Sequence variants of a nanobody designed against a bacterial translation elongation factor-like protein

The target was a bacterial translation elongation factor-like protein, or possibly one domain of it, with the sequence: MMETKIGVIDDFFAKINVVAIKLEGDISVGDTIHIKGHTTDITLAVDSMQVEHQSVQSAKKGDSIGIKINERARKDDIVYKVT

The starting binder was a nanobody (VHH) with the sequence: QVQLVESGGGLVQAGGSLRLSCAASGSTSGIRFVGWYRQAPGKQRELVAAITTLGYITYGDFVKGRFTISRGNAKNTVYLQMNSLSVEDTAVYYCAANVRLSPRTAELYWGQGTQVTVSS

The predicted pose of the binder on its target:
Amino acid sequence: MMETKIGVIDDFFAKINVVAIKLEGDISVGDTIHIKGHTTDITLAVDSMQVEHQSVQSAKKGDSIGIKINERARKDDIVYKVT
Amino acid sequence: QVQLVESGGGLVQAGGSLRLSCAASGSTSGIRFVGWYRQAPGKQRELVAAITTLGYITYGDFVKGRFTISRGNAKNTVYLQMNSLSVEDTAVYYCAANVRLSPRTAELYWGQGTQVTVSS
């Protein structure tokens, strides 16, 4: 199992179950990501994601994306892609 | 303090459409998202749709593509287009804004609500 850092949590909207991620690497729908921080250890499949209110199949370094998440994450937690 | 004013509720026949509007005013610079919640008699208030300042949109599972949230050109107005309405959509619909109070805290602020009644 290999993990590559692809971004950082920019915000977590607990009331609507959304994380905002600032990307530093590429991601596609279907990828598995691992979010890690001092209080955070979450693994999830990316079922959908958005850039600028549009659903997209992939996103790249520099994009800000939104993903649904059912567990708490915190600003500055690190996002890894699992390969 | 943020102030939220809803409009557009009313009585509509099943299968029909309504468009709700929410105008935000006052202290709007701290808003993180604006959304719509609803509450039917005897039920808990539930998320219908929300849009974040970054443009991420989410819907409650029951929406099933029937409703669309959008922002107006001035970004202080949020709309909910509701199509294919059924009796189960009857509820009071509330506009809500999530407003940052500190680096780590935010609170929901609520409008007064607007009644949507769907008749068969």
């Amino acid at each position: 199992m290999m993990e590559t850092k692809i971004g950082v949590i920019d915000d977590f909207f607990a009331k609507i179950n959304v994380v905002a991620i600032k990307l530093e690497g590429d991601i596609s729908v279907g990828d598995t990501i691992h979010i890690k921080g001092h209080t955070t250890d979450i693994t999830l499949a990316v079922d959908s994601m958005q850039v600028e209110h549009q659903s997209v199949q992939s996103a790249k370094k520099g994009d800000s994306i939104g993903i649904k998440i059912n567990e708490r994450a915190r600003k500055d937690d690190i996002v890894y892609k699992v390969t | 303090q943020v102030q939220l004013v809803e409009s557009g509720g009313g009585l509509v026949q099943a299968g029909g459409s309504l468009r709700l509007s929410c105008a935000a005013s006052g202290s709007t610079s701290g808003i993180r998202f604006v959304g719509w919640y609803r509450q039917a008699p005897g039920k808990q208030r539930e998320l219908v749709a929300a849009i974040t300042t970054l443009g991420y949109i989410t819907y409650g599972d029951f929406v099933k593509g029937r409703f669309t949230i959008s922002r107006g050109n001035a970004k202080n107005t949020v709309y909910l287009q509701m199509n294919s309405l059924s009796v189960e959509d009857t509820a009071v619909y509330y506009c809500a804004a999530n407003v940052r109070l500190s680096p780590r805290t935010a609170e929901l602020y609520w409008g007064q609500g607007t009644q949507v009644t769907v008749s068969s």

All structures and effects on binding were computed rather than measured. Residues are numbered sequentially along each chain.

Introduced into the binder, Y to L at position 56 in CDR2 gave a predicted affinity that was essentially conserved. Y56 had rested against target V18 and G66, and leucine kept these contacts while also reaching A20. The tyrosine hydroxyl thus appeared to offer no advantage on this nonpolar surface. The starting sequence remained the working design.

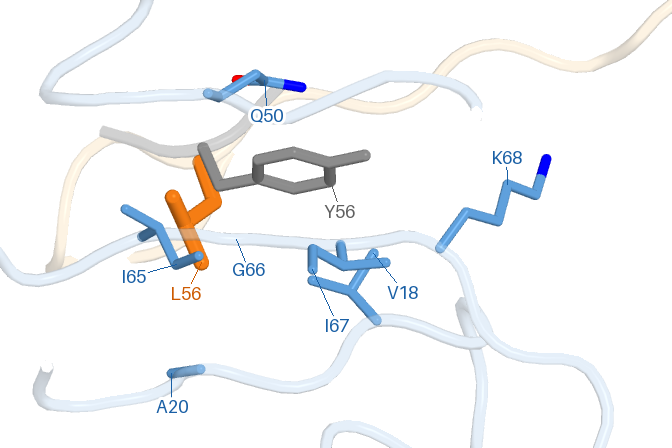
Y to L at position 56, with the old side chain in gray, the new one in orange and target residues, including V18, A20 and G66, in blue. Each close-up shows one of several predicted models, with close polar atoms joined by dashes; the discussion ignores those that don't recur across predictions.

Benchmarked against the working design, a variant combining G to E at position 55 with Y to R at position 56 ranked far lower for predicted binding. G55 had formed a main-chain hydrogen bond with target H53, but neither new residue could be placed reliably. A charge against the nonpolar patch at target V18 was a plausible liability, although the two mutations could not be separated.

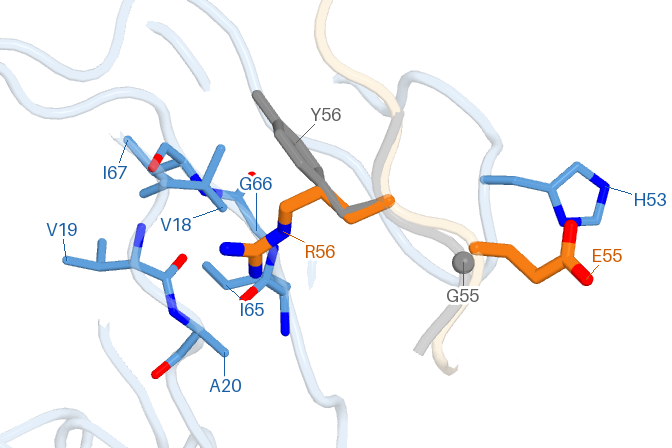
G to E at position 55 and Y to R at position 56, overlaid on the earlier design's pose near target V18, A20, H53 and G66.

Together, T to I at position 58 and R to L at position 100 spared predicted affinity for the target. In CDR2, I58 retained contact with target I16 and V18 and added K68, whereas in CDR3, L100 gave up the salt bridge to target D11. Either both changes mattered little or a gain offset a loss. Neither was carried forward.

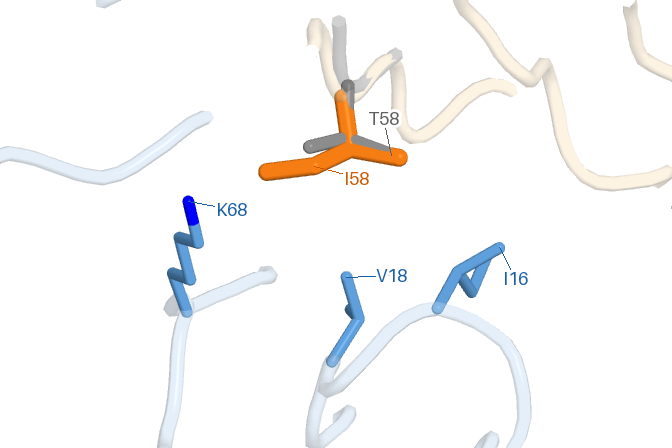
T to I at position 58, with target I16, V18 and K68.

A design with Y to F at position 56 was expected to bind the target far more tightly than the working design. Where tyrosine had contacted V18 and G66, phenylalanine also engaged target A20, Q50, E52, S64 and I65, although binder I57 lost its packing against target H53. Removing the hydroxyl probably let the ring settle more closely against the target's strands, covering a surface that leucine could not span. This became the working design.

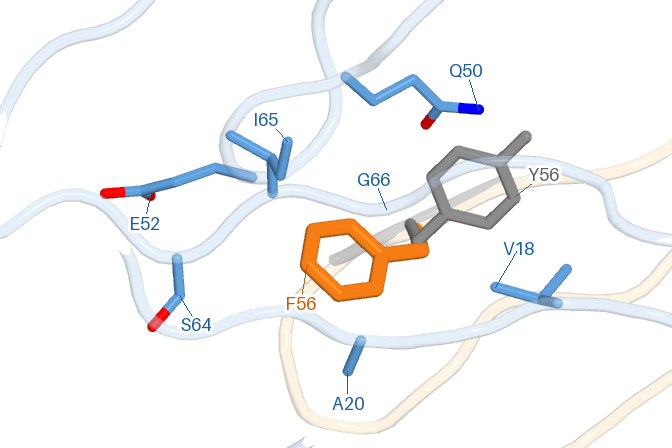
Y to F at position 56, with target V18, A20, Q50, E52 and S64 to G66.

Introducing R to K at position 32 in CDR1 left the modelled affinity about the same. Lysine reproduced arginine's salt bridge to target D11, hydrogen bond to the F12 backbone and packing on F13, suggesting that either long, positively charged side chain suited the site. Nearby packing shifted in both directions: binder I51 and I57 met target H53, for example, while binder F56 left target E52. The working design was unchanged.

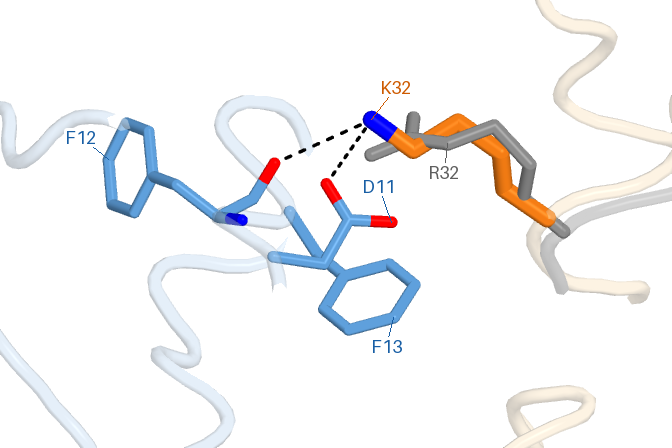
R to K at position 32, with target D11, F12 and F13.

Relative to the working design, a variant with I to R at position 57 and L to I at position 108 ranked lower for computed binding. R57 kept the backbone hydrogen bond to target Q50 and added a bond to the H53 backbone, while I108, like leucine, lay against target K15. However, binder G55 lost its main-chain bond with H53, and binder F56 lost contact with target E52. Arginine may have disturbed the seating of CDR2, but it was not tested alone. Both mutations were discarded.

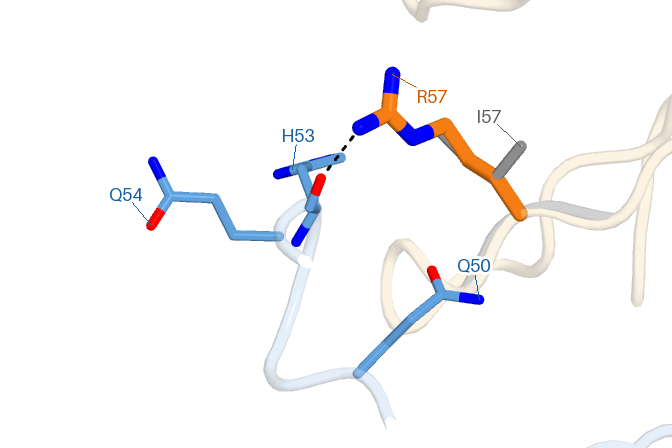
I to R at position 57, with target Q50, H53 and Q54.

The pairing of R to K at position 32 with G to D at position 55 boosted predicted affinity. K32 preserved arginine's contacts, and D55 kept the main-chain bond with target H53 while adding packing against E52. Because the lysine alone had been neutral, the gain probably came from D55, at least in the presence of K32. The chemistry was not obvious, since D55 and target E52 are both acidic, and binder R104 also came close to the like-charged target R74. Both mutations entered the working design.

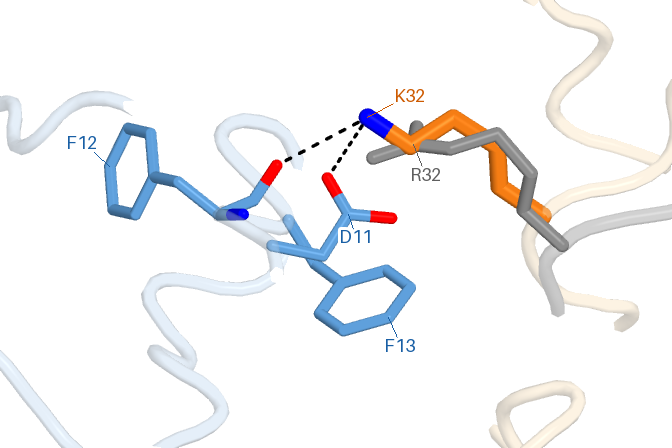
R to K at position 32, shown beside target D11, F12 and F13.

With K to V at position 32, the binder was expected to hold the target far more weakly than the working design did. Valine still touched target F13 but made neither the salt bridge to D11 nor the hydrogen bond to the F12 backbone. These polar interactions, unavailable to a short hydrocarbon side chain, seemed to supply most of this position's value. K32 was retained.

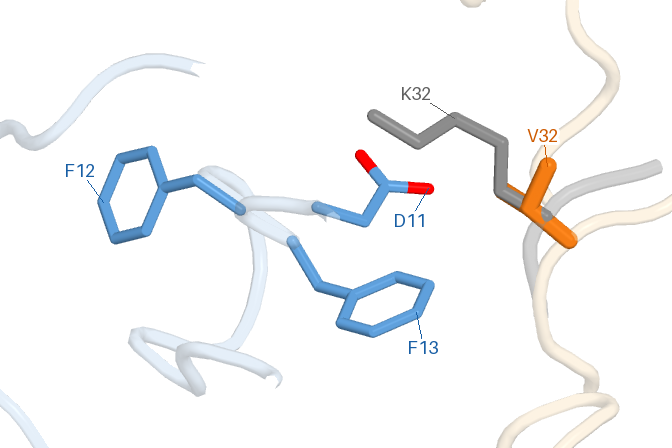
K to V at position 32, with target D11, F12 and F13.

Introduced together, I to Y at position 57 and T to E at position 58 gave a reduced predicted affinity. Y57 kept isoleucine's backbone bond to target Q50 and contact with H53, and added packing on Q50. E58 stayed against target I16, gained packing on V18 and K68, and replaced threonine's hydrogen bond to K68 with a salt bridge. The added contacts did not explain the decline, though shielding a carboxylate from water beside nonpolar residues may have been costly. The pair was not kept.

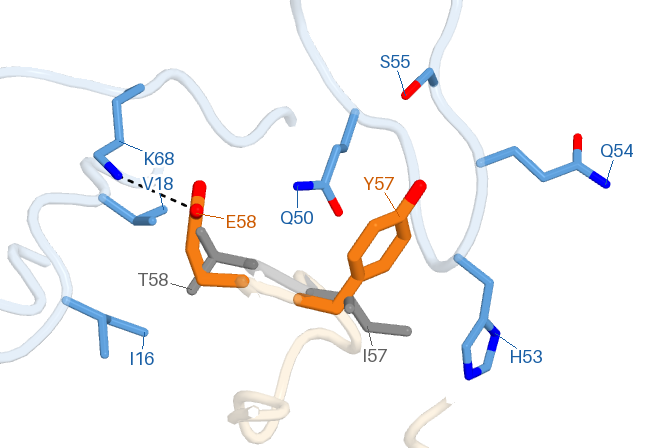
I to Y at position 57 and T to E at position 58, with target residues including I16, V18, Q50, H53 and K68.

Compared with the working design, a variant carrying F to D at position 33 and F to V at position 56 ranked far lower for modelled binding. F33 in CDR1 had lain against target K15 and I16, and F56 had covered the patch around target V18 and G66. The placement of the new residues was too uncertain to assign contacts. Losing both rings presumably removed much of the nonpolar packing, and the design was set aside.

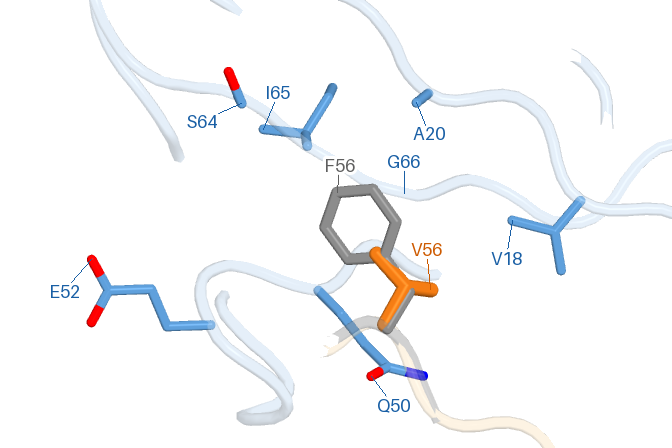
F to V at position 56, with target residues including V18, A20, Q50 and G66.

In combination, T to N at position 53 and R to H at position 104 raised computed affinity for the target. T53 in CDR2 had made no persistent contact, and N53 only grazed target F13. In CDR3, R104 had sat near target R74, whereas H104 had no stable partner. Relief of repulsion between the arginines was a reasonable explanation, histidine being mostly uncharged, but neither mutation was examined alone. Both were carried into the working design.

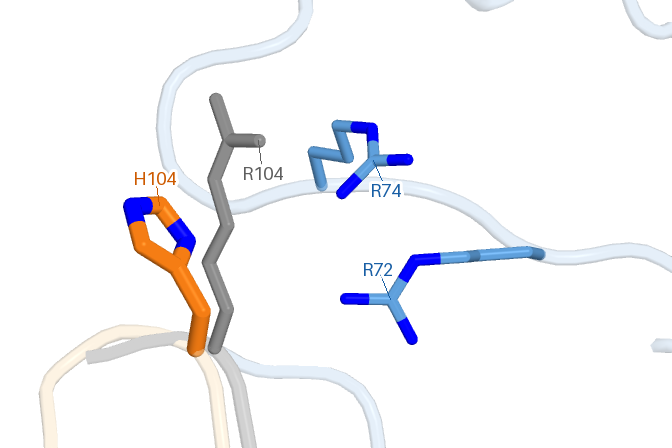
R to H at position 104, with target R72 and R74.

A design bearing I to T at position 57 was expected to bind about as tightly as the working design. Threonine lost the packing against target H53 but kept the backbone hydrogen bond to Q50, suggesting that the side-chain contact contributed little. I57 stayed in place.

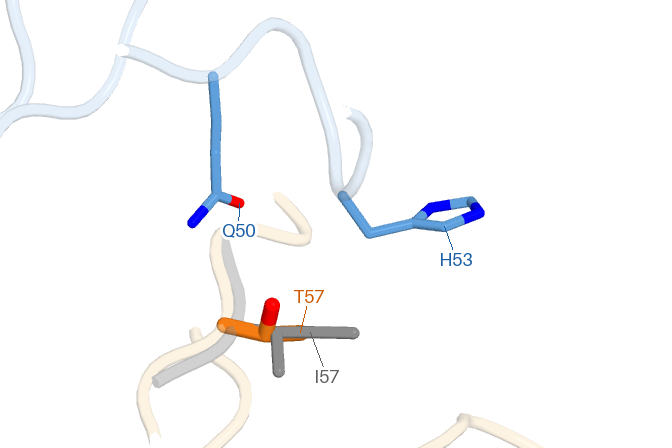
I to T at position 57, with target Q50 and H53.

Placed in CDR3, T to S at position 105 gave a predicted affinity that was roughly unchanged. Neither residue engaged the target consistently, so the missing methyl group apparently had no role at the interface. The mutation was not adopted.

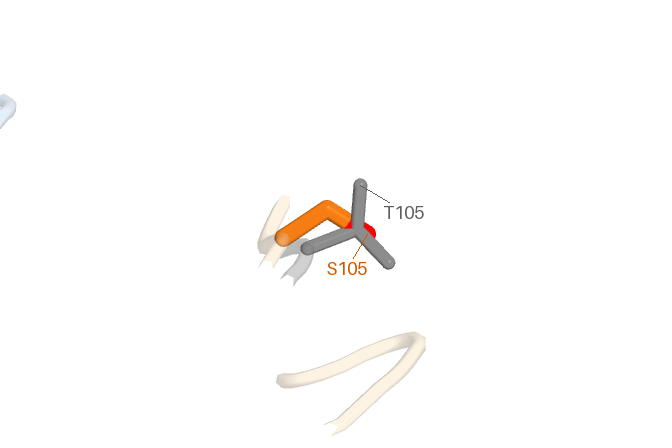
T to S at position 105, with no target residue near enough to be drawn.

Benchmarked against the working design, the variant with F to Q at position 56 ranked far lower for predicted binding. Glutamine reached only V18 and G66 of the target patch that phenylalanine had covered. Binder K32 also lost its hydrogen bond to the target F12 backbone, and new packing by binder D55 and T58 did not compensate. A flexible, polar amide seemed a poor substitute for a flat, nonpolar ring, and F56 was kept.

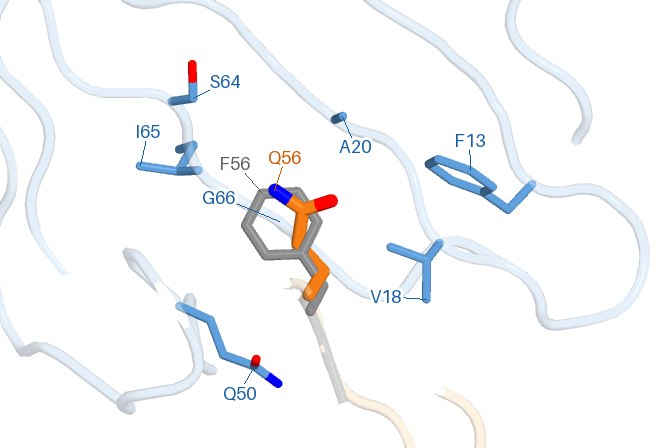
F to Q at position 56, with target residues including V18, A20, Q50 and G66.

The double mutation of F to V at position 33 and D to Y at position 55 severely compromised modelled affinity. V33 touched target F13 instead of K15 and I16, and binder framework residue L47 also lost contact with I16. Y55 preserved the main-chain bond with target H53 but no longer packed against E52. Uncovering I16, losing the aspartate or both could have accounted for the drop. Neither mutation was retained.

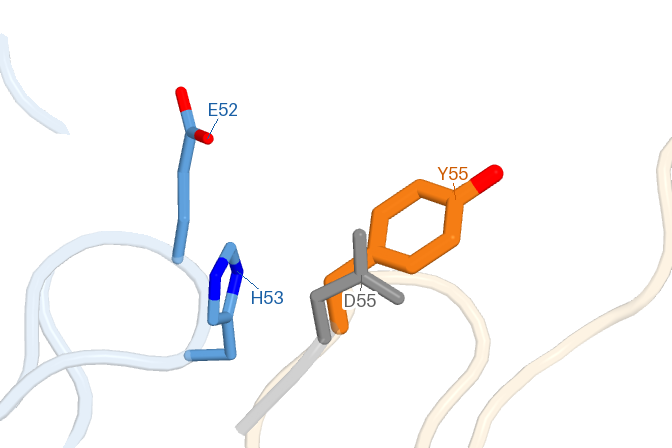
D to Y at position 55, with target E52 and H53.

A design with K to R at position 32 and D to G at position 55, which restored the starting residues, was expected to bind more weakly than the working design. R32 made the same contacts as lysine, whereas G55 kept the bond with target H53 but lost the packing on E52. This mirrored the earlier forward change and again pointed to a contribution from D55. The working design stood.

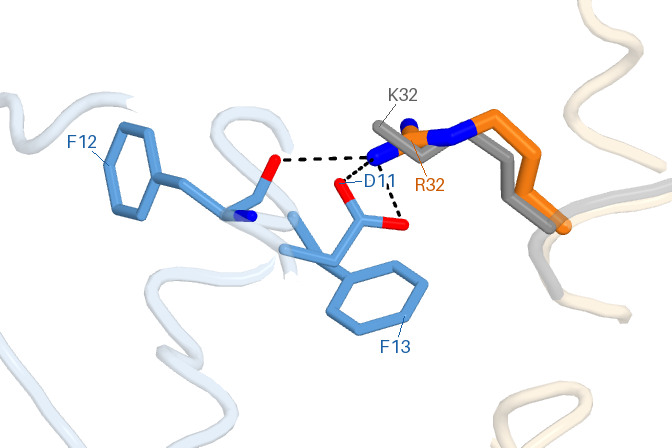
K to R at position 32, with target D11, F12 and F13.

Introduced into the binder, F to P at position 56 gave a predicted affinity that was greatly diminished. Proline contacted target V18, A20 and G66 but not Q50, E52, S64 or I65. The main-chain pairing of binder D55 with target H53 also gave way to a different hydrogen bond between them. Proline probably both underfilled the site and constrained the CDR2 backbone, and it was not kept.

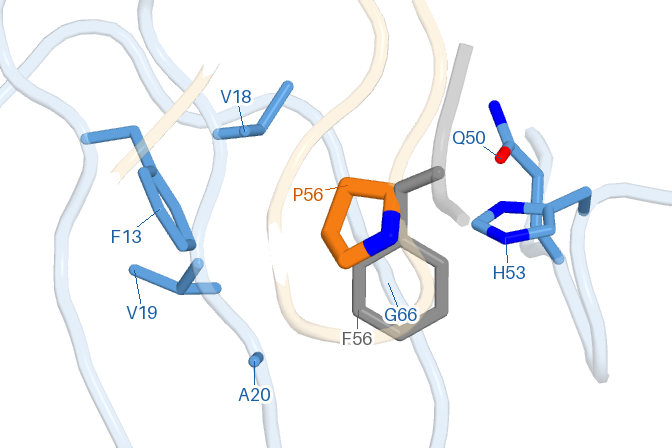
F to P at position 56, with target residues including V18, A20, H53 and G66.

The best design overall combined R to K at position 32, T to N at position 53, G to D at position 55, Y to F at position 56 and R to H at position 104. It ranked far above the starting binder for predicted binding, and its interface was modelled with confidence. Its sequence was: QVQLVESGGGLVQAGGSLRLSCAASGSTSGIKFVGWYRQAPGKQRELVAAITNLDFITYGDFVKGRFTISRGNAKNTVYLQMNSLSVEDTAVYYCAANVRLSPHTAELYWGQGTQVTVSS

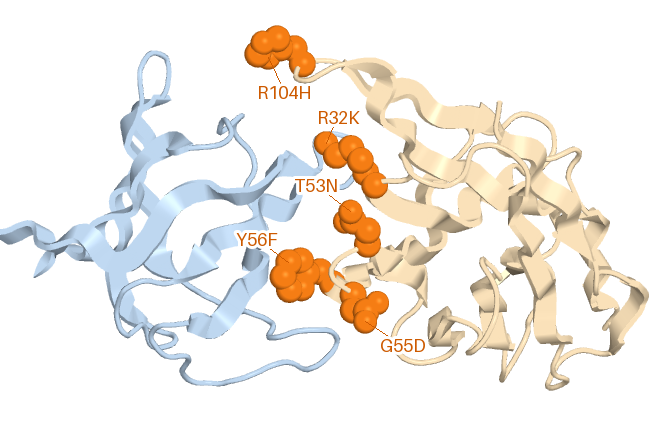
The final complex, with the target in pale blue, the binder in pale orange and the side chains that differ from the start as orange spheres.

The predictions most clearly favored phenylalanine at binder position 56, lying across the target surface around V18, A20 and G66. Tyrosine, leucine, glutamine and proline all fell well short. They also favored a long, positively charged side chain at position 32, either lysine or arginine, to pair with target D11 and bond to the F12 backbone. Binder F33, L47, A50 and T58 covered target I16, and a large nonpolar residue at position 33 appeared preferable, although it was only ever replaced alongside another mutation.

Elsewhere in CDR2, the predictions favored aspartate at position 55 and intact backbone hydrogen bonds from binder positions 55 and 57 to target H53 and Q50, respectively. Position 57 accepted isoleucine or threonine, position 105 accepted threonine or serine, and N53 and H104 were beneficial as a pair. The changes to avoid were a short, uncharged residue at position 32, a smaller or more polar residue at position 56 and, less certainly, new charges beside target I16 and V18 or a positive charge facing target R74.